Mutating a minibinder against sirohydrochlorin cobaltochelatase

A tyrosine on a helix near the target's C-terminus sat at the heart of the binding site, among hydrophobic side chains and beside a loop with accessible backbone. The target was sirohydrochlorin cobaltochelatase from Lactobacillaceae, and the binder was a three-helix design of 67 residues. All structures and outcomes were computed, and none was checked by experiment.

Target sequence: MKTFEDYRRLVAFIKGMVPAKAEHSGLLLMGHGTADSAFTAYACLDHMLMGTGNYVGAVESYPDIDFEIQRLTNDGIQHVVMQPLMMVAGNHAHHDMASDSPTSWSSQLQAHGITADAKFIGLGEYPEIQQMYIDHLKQVM

Starting binder: SIRSLISQFKSAVGRYKAIVDDDDSDEDEEEAALEEVRSLWNQIIAFANEDDDDADLVNGFFNSSFQ

The two are predicted to dock like this:
């Protein structure tokens, strides 16, 4: 994911994941902080998705859940579906998203009056994501 | 194992790229090579859904490749 066109394509994909949302509902994607500097990608996606009802935050990175809760509240969102922004949803994603821990995103959202459901489907299960990878193979050649 | 699947995937990607770059290849060769890449992708995702260590390894692999 290196060009503005790559980001536009990923934004279009995210907007199609839940195209018709109920009133006061949003999609909240959870990225994961790594040793690399991927936080700029999360922040860029979150900014490009403004006004669409789609939100991107990251565990141990930026934008964090506190920042996203503020945005959700300001936009009048009362319910989110949470889904991982990663290729495979592992148990670490389950724990960070929906565990009983007070630091889970579900617990933190609930503490601010926002109900949450978790959808444990990684990006790698989507044909559109597979096609982006294949198209990159052709372009880089 | 997941590492074996990733190794096979890398090889399939290499074969696909070589065929795409070869002006003498035909559509059937390209399609067959692409189907192998897609099949291994789906196998990797399915295998990694069963184990956290595998999920972490696959996410690391695709994160570096996808970026």
């Amino acid at each position: 994911m290196k060009t503005f066109e790559d980001y536009r394509r990923l934004v279009a994909f995210i907007k199609g994941m839940v195209p018709a949302k109920a009133e006061h509902s949003g999609l909240l994607l959870m990225g994961h902080g790594t040793a690399d500097s991927a936080f700029t990608a999360y922040a860029c996606l979150d900014h490009m998705l403004m006004g669409t009802g789609n939100y991107v935050g990251a565990v141990e990175s930026y934008p964090d859940i506190d920042f996203e809760i503020q945005r959700l509240t300001n936009d009048g969102i009362q319910h989110v579906v949470m889904q991982p922004l990663m290729m495979v949803a592992g148990n670490h994603a389950h724990h960070d998203m929906a565990s009983d821990s007070p630091t889970s995103w579900s617990s933190q959202l609930q503490a601010h009056g926002i109900t949450a459901d978790a959808k444990f489907i990684g990006l790698g299960e989507y044909p559109e994501i597979q096609q982006m990878y294949i198209d990159h193979l052709k372009q880089v050649m | 194992s997941i590492r074996s699947l990733i190794s096979q995937f890398k090889s399939a990607v290499g074969r696909y790229k070589a065929i795409v770059d070869d002006d003498d290849s035909d559509e059937d060769e390209e399609e067959a090579a692409l189907e192998e890449v897609r099949s291994l992708w789906n196998q990797i995702i399915a295998f990694a859904n069963e184990d956290d260590d595998d999920a972490d390894l696959v996410n690391g692999f695709f994160n570096s490749s996808f970026q």

Each round mutated the current lead, the best design up to that point, and its mutations were discarded unless noted otherwise. Mutated residues always belonged to the binder.

Round 1 changed Phe9 to Ile in helix 1 and Phe66 to Leu in helix 3. Both rings had rested on target Tyr133, and Phe66 also met target Met1 and Met132. Predicted binding was weaker. Ile9 made no lasting contact, while Leu66 kept Tyr133 but traded the methionines for target His136. The smaller side chains may have filled this surface less well.

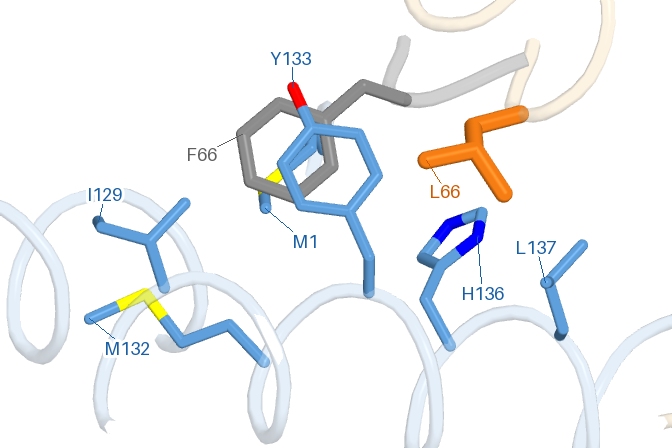
Phe66 to Leu near target Met1, Tyr133 and His136, with the old side chain gray, the new one orange and target residues blue. Only one of the repeated predictions is pictured each time, with dashes for its possible hydrogen bonds; a bond that most other predictions lack is treated as absent in the text.

Round 2 changed Arg38 to His and Trp41 to Met in helix 2. Arg38 had hydrogen-bonded to target Gln130 and Gln131, and Trp41 had covered target Met87, Gly124, Gln130 and Tyr133. The pair was predicted to be harmless but offered no gain, so it was not kept. His38 preserved the glutamine bonds, and Met41 lay against target Gln130 and Ile134. New helix 1 contacts with target Leu137 and Met141 perhaps offset the lost indole.

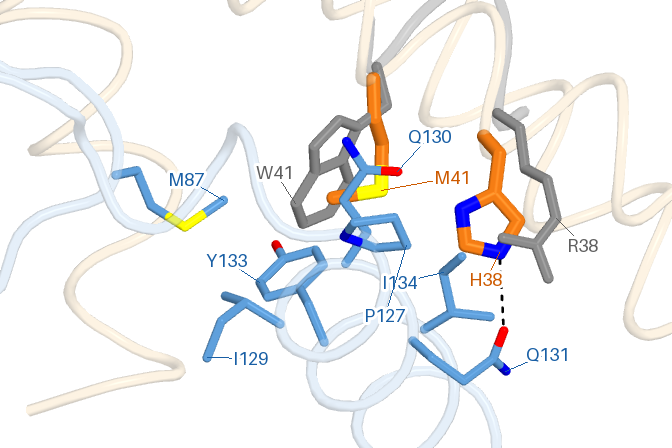
Trp41 to Met and Arg38 to His near target Met87, Gln130, Gln131 and Ile134.

Round 3 combined Val13 to Ile, Ile45 to Tyr, Phe66 to Arg and Gln67 to Asp. On the target, Val13 had touched Leu137, Ile45 had touched Gly124, and the other two had bonded to the Met1 backbone. The modelled interaction got weaker. Ile13 and Tyr45 gained contacts, but Arg66 came free and binder Phe9 and Trp41 left target Tyr133. Uncovering that tyrosine plausibly outweighed the gains.

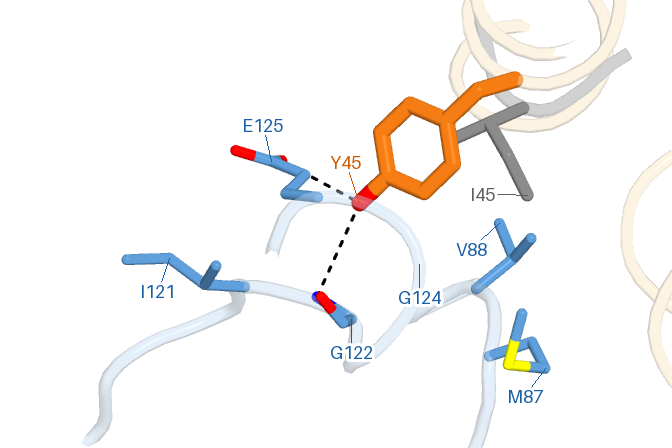
Ile45 to Tyr beside target Val88, Gly122, Gly124 and Glu125.

Round 4 tried Tyr16 to Glu, Lys17 to Gln, Ile45 to His and Asp52 to Asn. Their respective target partners had included Ile134, Leu137, Gly124 and Asn91. The set was computed to be highly unfavorable. The binder could not be placed reliably, leaving no contacts to explain the loss.

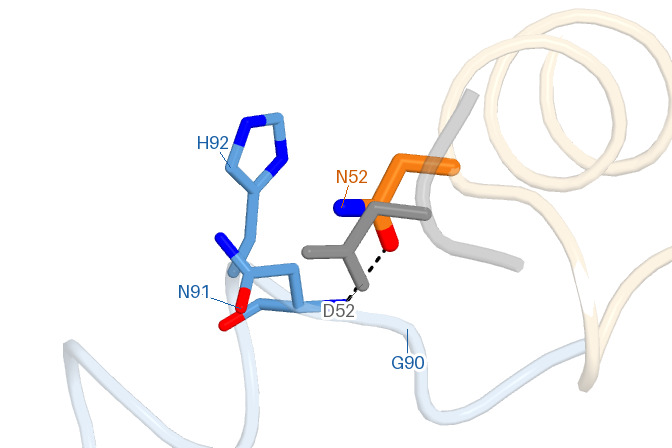
Asp52 to Asn with target Gly90, Asn91 and His92.

Round 5 paired Phe9 to Ile with Asn59 to Tyr. Phe9 had leaned on target Tyr133, and Asn59, in helix 3, had hydrogen-bonded to the backbone of target Met87 and Val88. Predicted binding was much weaker, and no dependable arrangement emerged. A bulky ring probably could not stand in for a small amide against that loop.

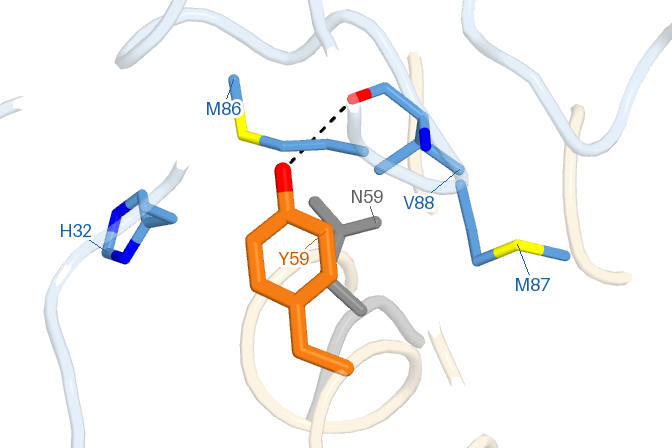
Asn59 to Tyr with target Met86, Met87 and Val88.

Round 6 introduced Phe9 to Leu, Arg38 to His, Ser65 to Asn and Gln67 to Arg. Phe9 and, faintly, Ser65 had met target Tyr133, while Arg38 had bonded to the target glutamines and Gln67 to target Met1. The combination was predicted to be harmful. Asn65 settled on Tyr133, but Leu9 lost contact, His38 bonded only to target Gln130, and Arg67 merely grazed the target's N-terminus. Several small losses may have added up.

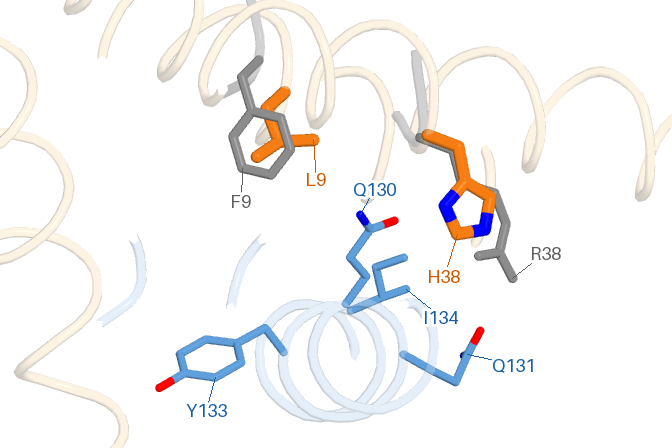
Arg38 to His and Phe9 to Leu near target Gln130, Gln131 and Tyr133.

Round 7 changed Leu34 to Tyr, Ala48 to Gln, Asn49 to Phe and Asp52 to Glu. On the target, Leu34 had touched Ile134, Ala48 had touched Val88, Asn49 had skimmed Val88 and Glu125, and Asp52 had bonded to Asn91. The modelled interaction weakened. Glu52 bonded to the backbone of target Asn91 and His92, and Phe49 reached Val88, but binder Gln48, Ala55 and Asn59 no longer rested on that valine. The added bulk may have crowded the loop.

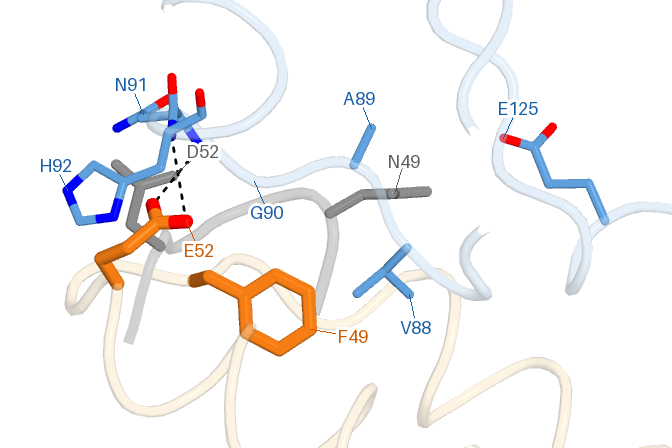
Asp52 to Glu and Asn49 to Phe around target Val88, Asn91, His92 and Glu125.

Round 8 paired Trp41 to Phe with Asn49 to Lys. Trp41 had spanned target Met87 and Tyr133 and bonded to the Gly124 backbone, while Asn49 had hardly reached target Glu125. Predicted binding was stronger, and this design became the current lead. Phe41 retained target Met87, Gln130 and Tyr133, and Lys49 formed a salt bridge with Glu125. Charge pairing likely helped while the smaller ring preserved the packing, though neither mutation was tested alone.

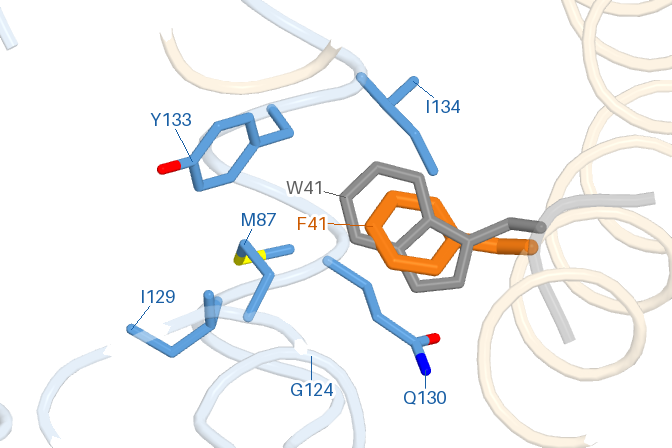
Trp41 to Phe among target Met87, Gly124, Gln130 and Tyr133.

Round 9 tried Tyr16 to Phe, Lys17 to Arg, Ala55 to Ser and Phe61 to Ala. Tyr16 and Lys17 had together covered target Ile134, Lys138 and Met141, Ala55 had met target Val88, and Phe61 had no regular partner. The set was predicted to be very harmful. Phe16 and Arg17 moved onto target Leu137, which binder Phe9 lost. Helix 1 may have been seated less well, although the contacts did not explain so large a drop.

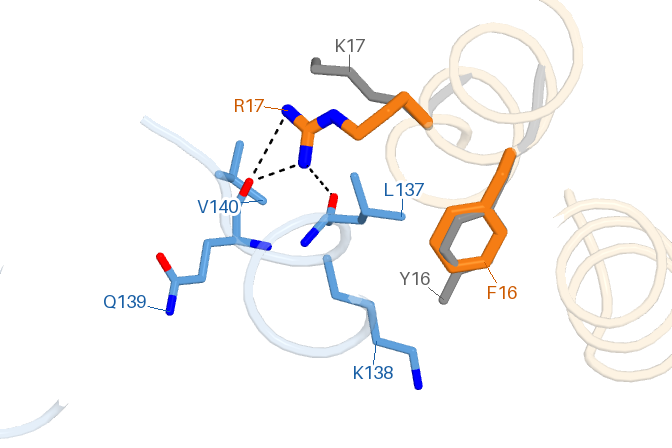
Lys17 to Arg and Tyr16 to Phe near target Leu137, Lys138 and Gln139, with the old binder overlaid on the new pose.

Round 10 combined Phe41 to His, Asn42 to Ile, Val58 to Ile and Phe61 to Val. Phe41 had contacted target Met87, Gln130 and Tyr133, Asn42 had bonded to Gln130, Val58 had touched target Val88, and Phe61 had stayed clear. The modelled interaction got much weaker. His41 held only Tyr133, and Ile42 touched Gln130 without bonding. The likely trouble was a polar ring in a hydrophobic spot, beside a side chain unable to hydrogen-bond.

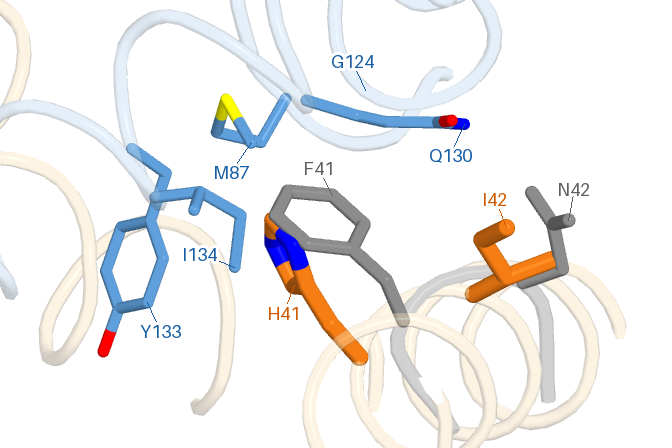
Phe41 to His and Asn42 to Ile near target Met87, Gln130 and Tyr133.

Round 11 changed Phe41 to Asp and Asn42 to Gly, replacing the same neighbors of target Gln130. This was computed to be strongly unfavorable. Asp41 bonded to Gln130 but abandoned target Met87 and Tyr133, and Gly42 held nothing. Burying a carboxylate in place of a ring was probably costly, and glycine may also have loosened the helix.

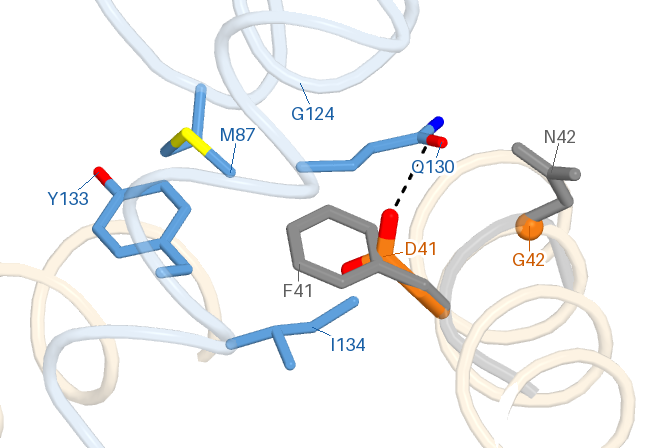
Phe41 to Asp and Asn42 to Gly facing target Met87, Gln130 and Tyr133.

Round 12 paired Tyr16 to Gln with Ala48 to Leu. Tyr16 had lain across target Ile134 and Lys138, and Ala48 against target Val88. Predicted binding was far weaker. The binder shifted, Gln16 kept only a hydrogen bond to Lys138, and Leu48 touched Val88 while binder Val58 lost it. Either the missing ring or the extra bulk could have caused the shift.

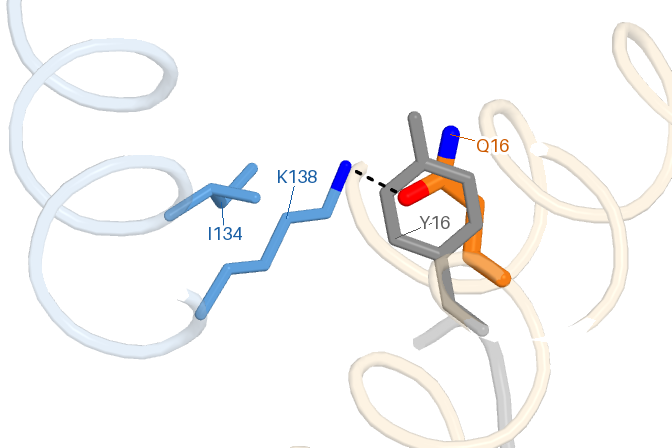
Tyr16 to Gln beside target Ile134 and Lys138.

Round 13 introduced Gly14 to Pro, Val37 to Ile, Asp52 to Glu and Ala55 to Gly. On the target, Gly14 had brushed Met141, Val37 had met Ile134, Asp52 had bonded to Asn91 and His92, and Ala55 had touched Val88. The mutations were predicted to be very harmful together. Glu52 kept the bonds, but Gly55 nearly lost Val88 and binder Tyr16 left Ile134. Proline and glycine may have destabilized their helices.

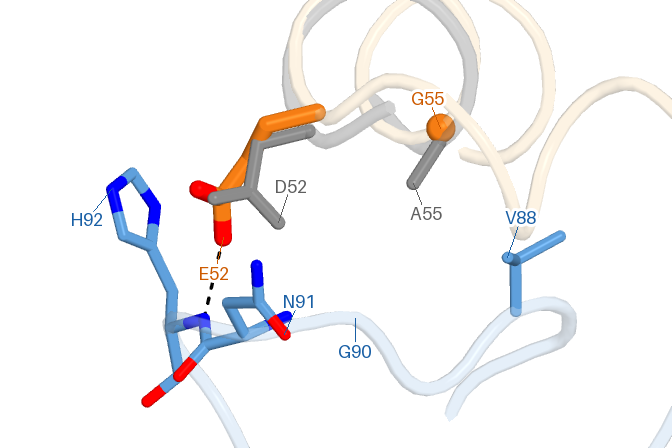
Asp52 to Glu and Ala55 to Gly near target Val88, Asn91 and His92.

Round 14 changed Leu34 to Ala and Ala55 to Tyr, at positions that had touched target Ile134 and Val88, respectively. The modelled interaction weakened sharply. Ala34 scarcely reached Ile134, Tyr55 spread over target Met86, Val88 and Gly90, and binder Asp52 lost its bonds to target His92. The large ring perhaps wedged helix 3 away from the loop.

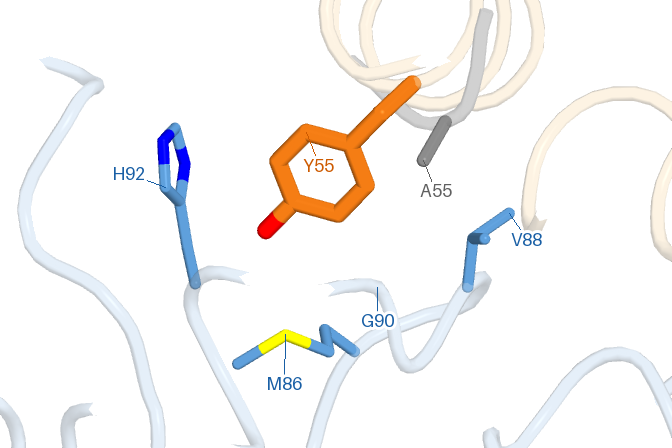
Ala55 to Tyr with target Met86, Val88, Gly90 and His92.

Round 15 tried Lys17 to Gln, Phe41 to Val, Ser65 to Tyr and Phe66 to Glu. Lys17 had contacted target Lys138 and Met141, Ser65 had grazed target Leu137, and both phenylalanines had met target Tyr133. The result was computed to be unfavorable. Tyr65 settled on Leu137, but Val41 kept only target Gln130 and Glu66 only target Met1. Reduced cover over Tyr133 was again a plausible cause.

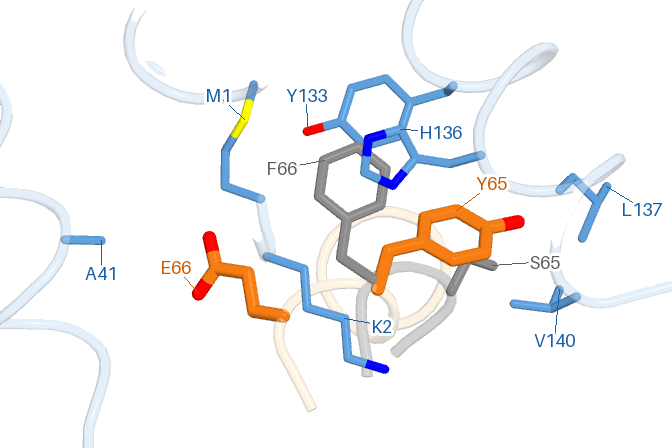
Phe66 to Glu and Ser65 to Tyr near target Met1, Tyr133, His136 and Leu137.

Round 16 paired Asn59 to Phe with Ser65 to Tyr. Asn59 had bonded to the backbone of target Met87 and Val88, and Ser65 had lightly touched target Leu137. Predicted binding was much weaker. Phe59 found no stable partner, the binder moved, and helix 1 shed contacts. As in round 5, the loop seemed to need a hydrogen-bonding amide here.

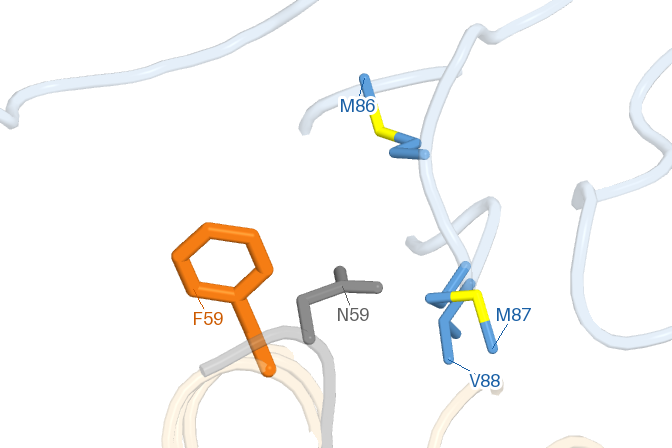
Asn59 to Phe beside target Met86, Met87 and Val88.

Round 17 changed Lys10 to Met and Val20 to Asp in helix 1. Lys10 had only brushed target Met141, and Val20 had made no consistent contact. The pair was predicted to be helpful and joined the current lead. Met10 lay on target Leu137 and Met141, while Asp20 formed a salt bridge with target Lys138. Both apparently put underused edge positions to work, though their contributions could not be separated.

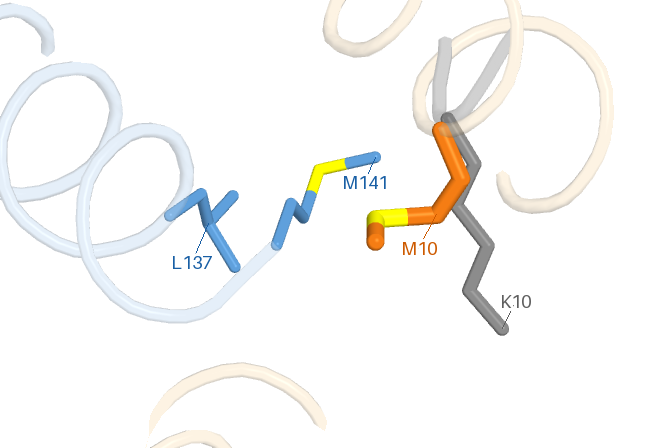
Lys10 to Met beside target Leu137 and Met141.

Round 18 combined Phe9 to Tyr, Ala48 to Gly, Asn59 to Gln and Ser65 to Leu. On the target, Phe9 had touched Leu137, Ala48 had touched Val88, Asn59 had bonded to Met87 and Val88, and the Ser65 backbone had bonded to His136. The modelled interaction got stronger, and all four were carried forward. Tyr9 and Leu65 kept the old contacts, and Gln59 lay against Met87 while bonding to its backbone. Binder Phe41 gained target Gly124, and binder Ile45 gained Val88. Gly48 may have let helix 2 sit closer, but no single mutation could be credited.

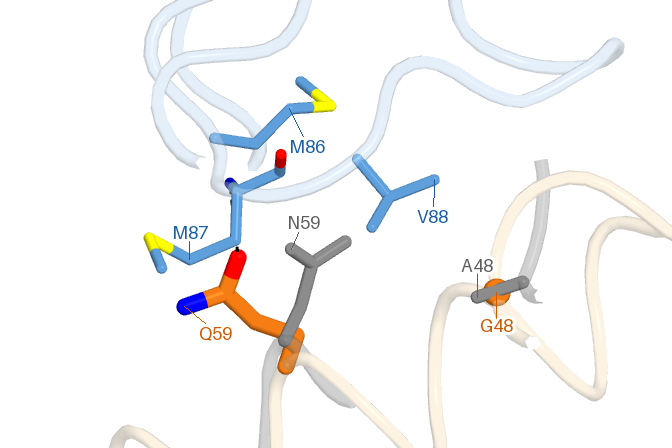
Asn59 to Gln and Ala48 to Gly around target Met86, Met87 and Val88.

Round 19 changed Phe61 to Gln and Phe66 to Ala. Phe61 had lacked a lasting partner, whereas Phe66 had covered target Met1, Lys2, Tyr133 and His136. Predicted binding was about the same, and the current lead stayed. Ala66 made only a backbone hydrogen bond to His136, and Gln61 remained clear. The Phe66 ring thus seemed dispensable in this design, so the earlier losses could not safely be blamed on its removal.

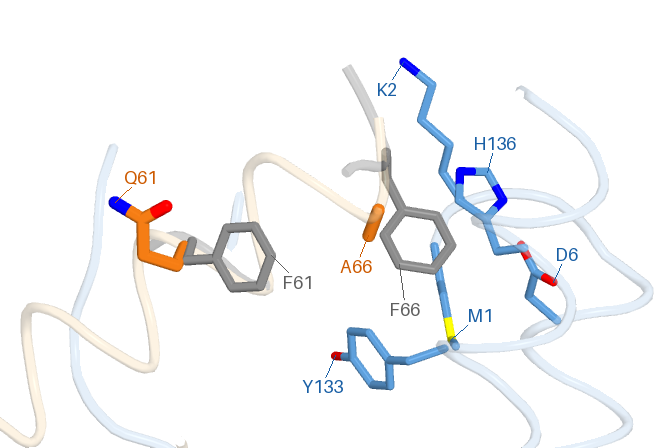
Phe66 to Ala and Phe61 to Gln with target Met1, Lys2, Tyr133 and His136.

The best design overall came from round 18 and carried the mutations of rounds 8, 17 and 18. Its predicted binding was far stronger than that of the start, and its interface was modelled with confidence.

Final binder: SIRSLISQYMSAVGRYKAIDDDDDSDEDEEEAALEEVRSLFNQIIAFGKEDDDDADLVQGFFNSLFQ

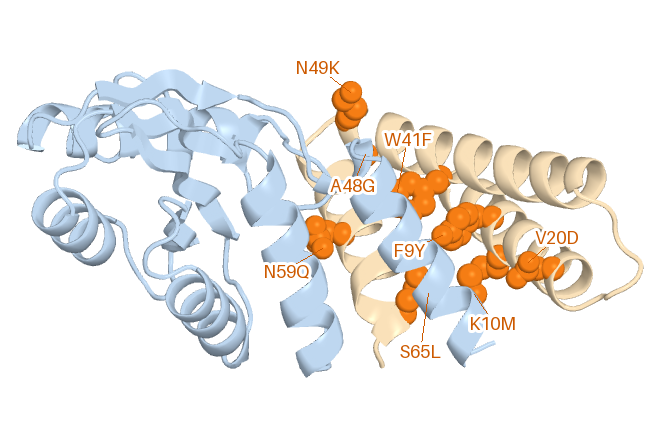
The whole final complex, with the target pale blue, the binder pale orange and side chains differing from the start as orange spheres.

The predictions favored a hydrophobic center with matched charges at its edges, although every preference was inferred from grouped mutations. Binder Phe41 and Phe62 covered target Met87 and Tyr133. Position 41 suited a large nonpolar side chain, with Phe, Trp and Met all accommodated, while His, Asp and Val appeared only in designs predicted to be weaker. An aromatic residue at binder position 9, with Met10 and Val13, covered target Leu137, and binder Tyr16 and Val37 covered target Ile134. At the edges, binder Asp20 paired with target Lys138, and binder Lys49 with target Glu125.

For hydrogen bonds, the predictions favored Asp at binder position 52 and Asn or Gln at 59 against the target loop's backbone, plus Asn at 42 and a donor at 38 for target Gln130 and Gln131. Beside target Val88, they favored Ala or Gly at binder position 48 and Ala at 55. They argued against bulk at those two positions, aromatic rings at 59, replacement of Tyr16 and proline within helix 1.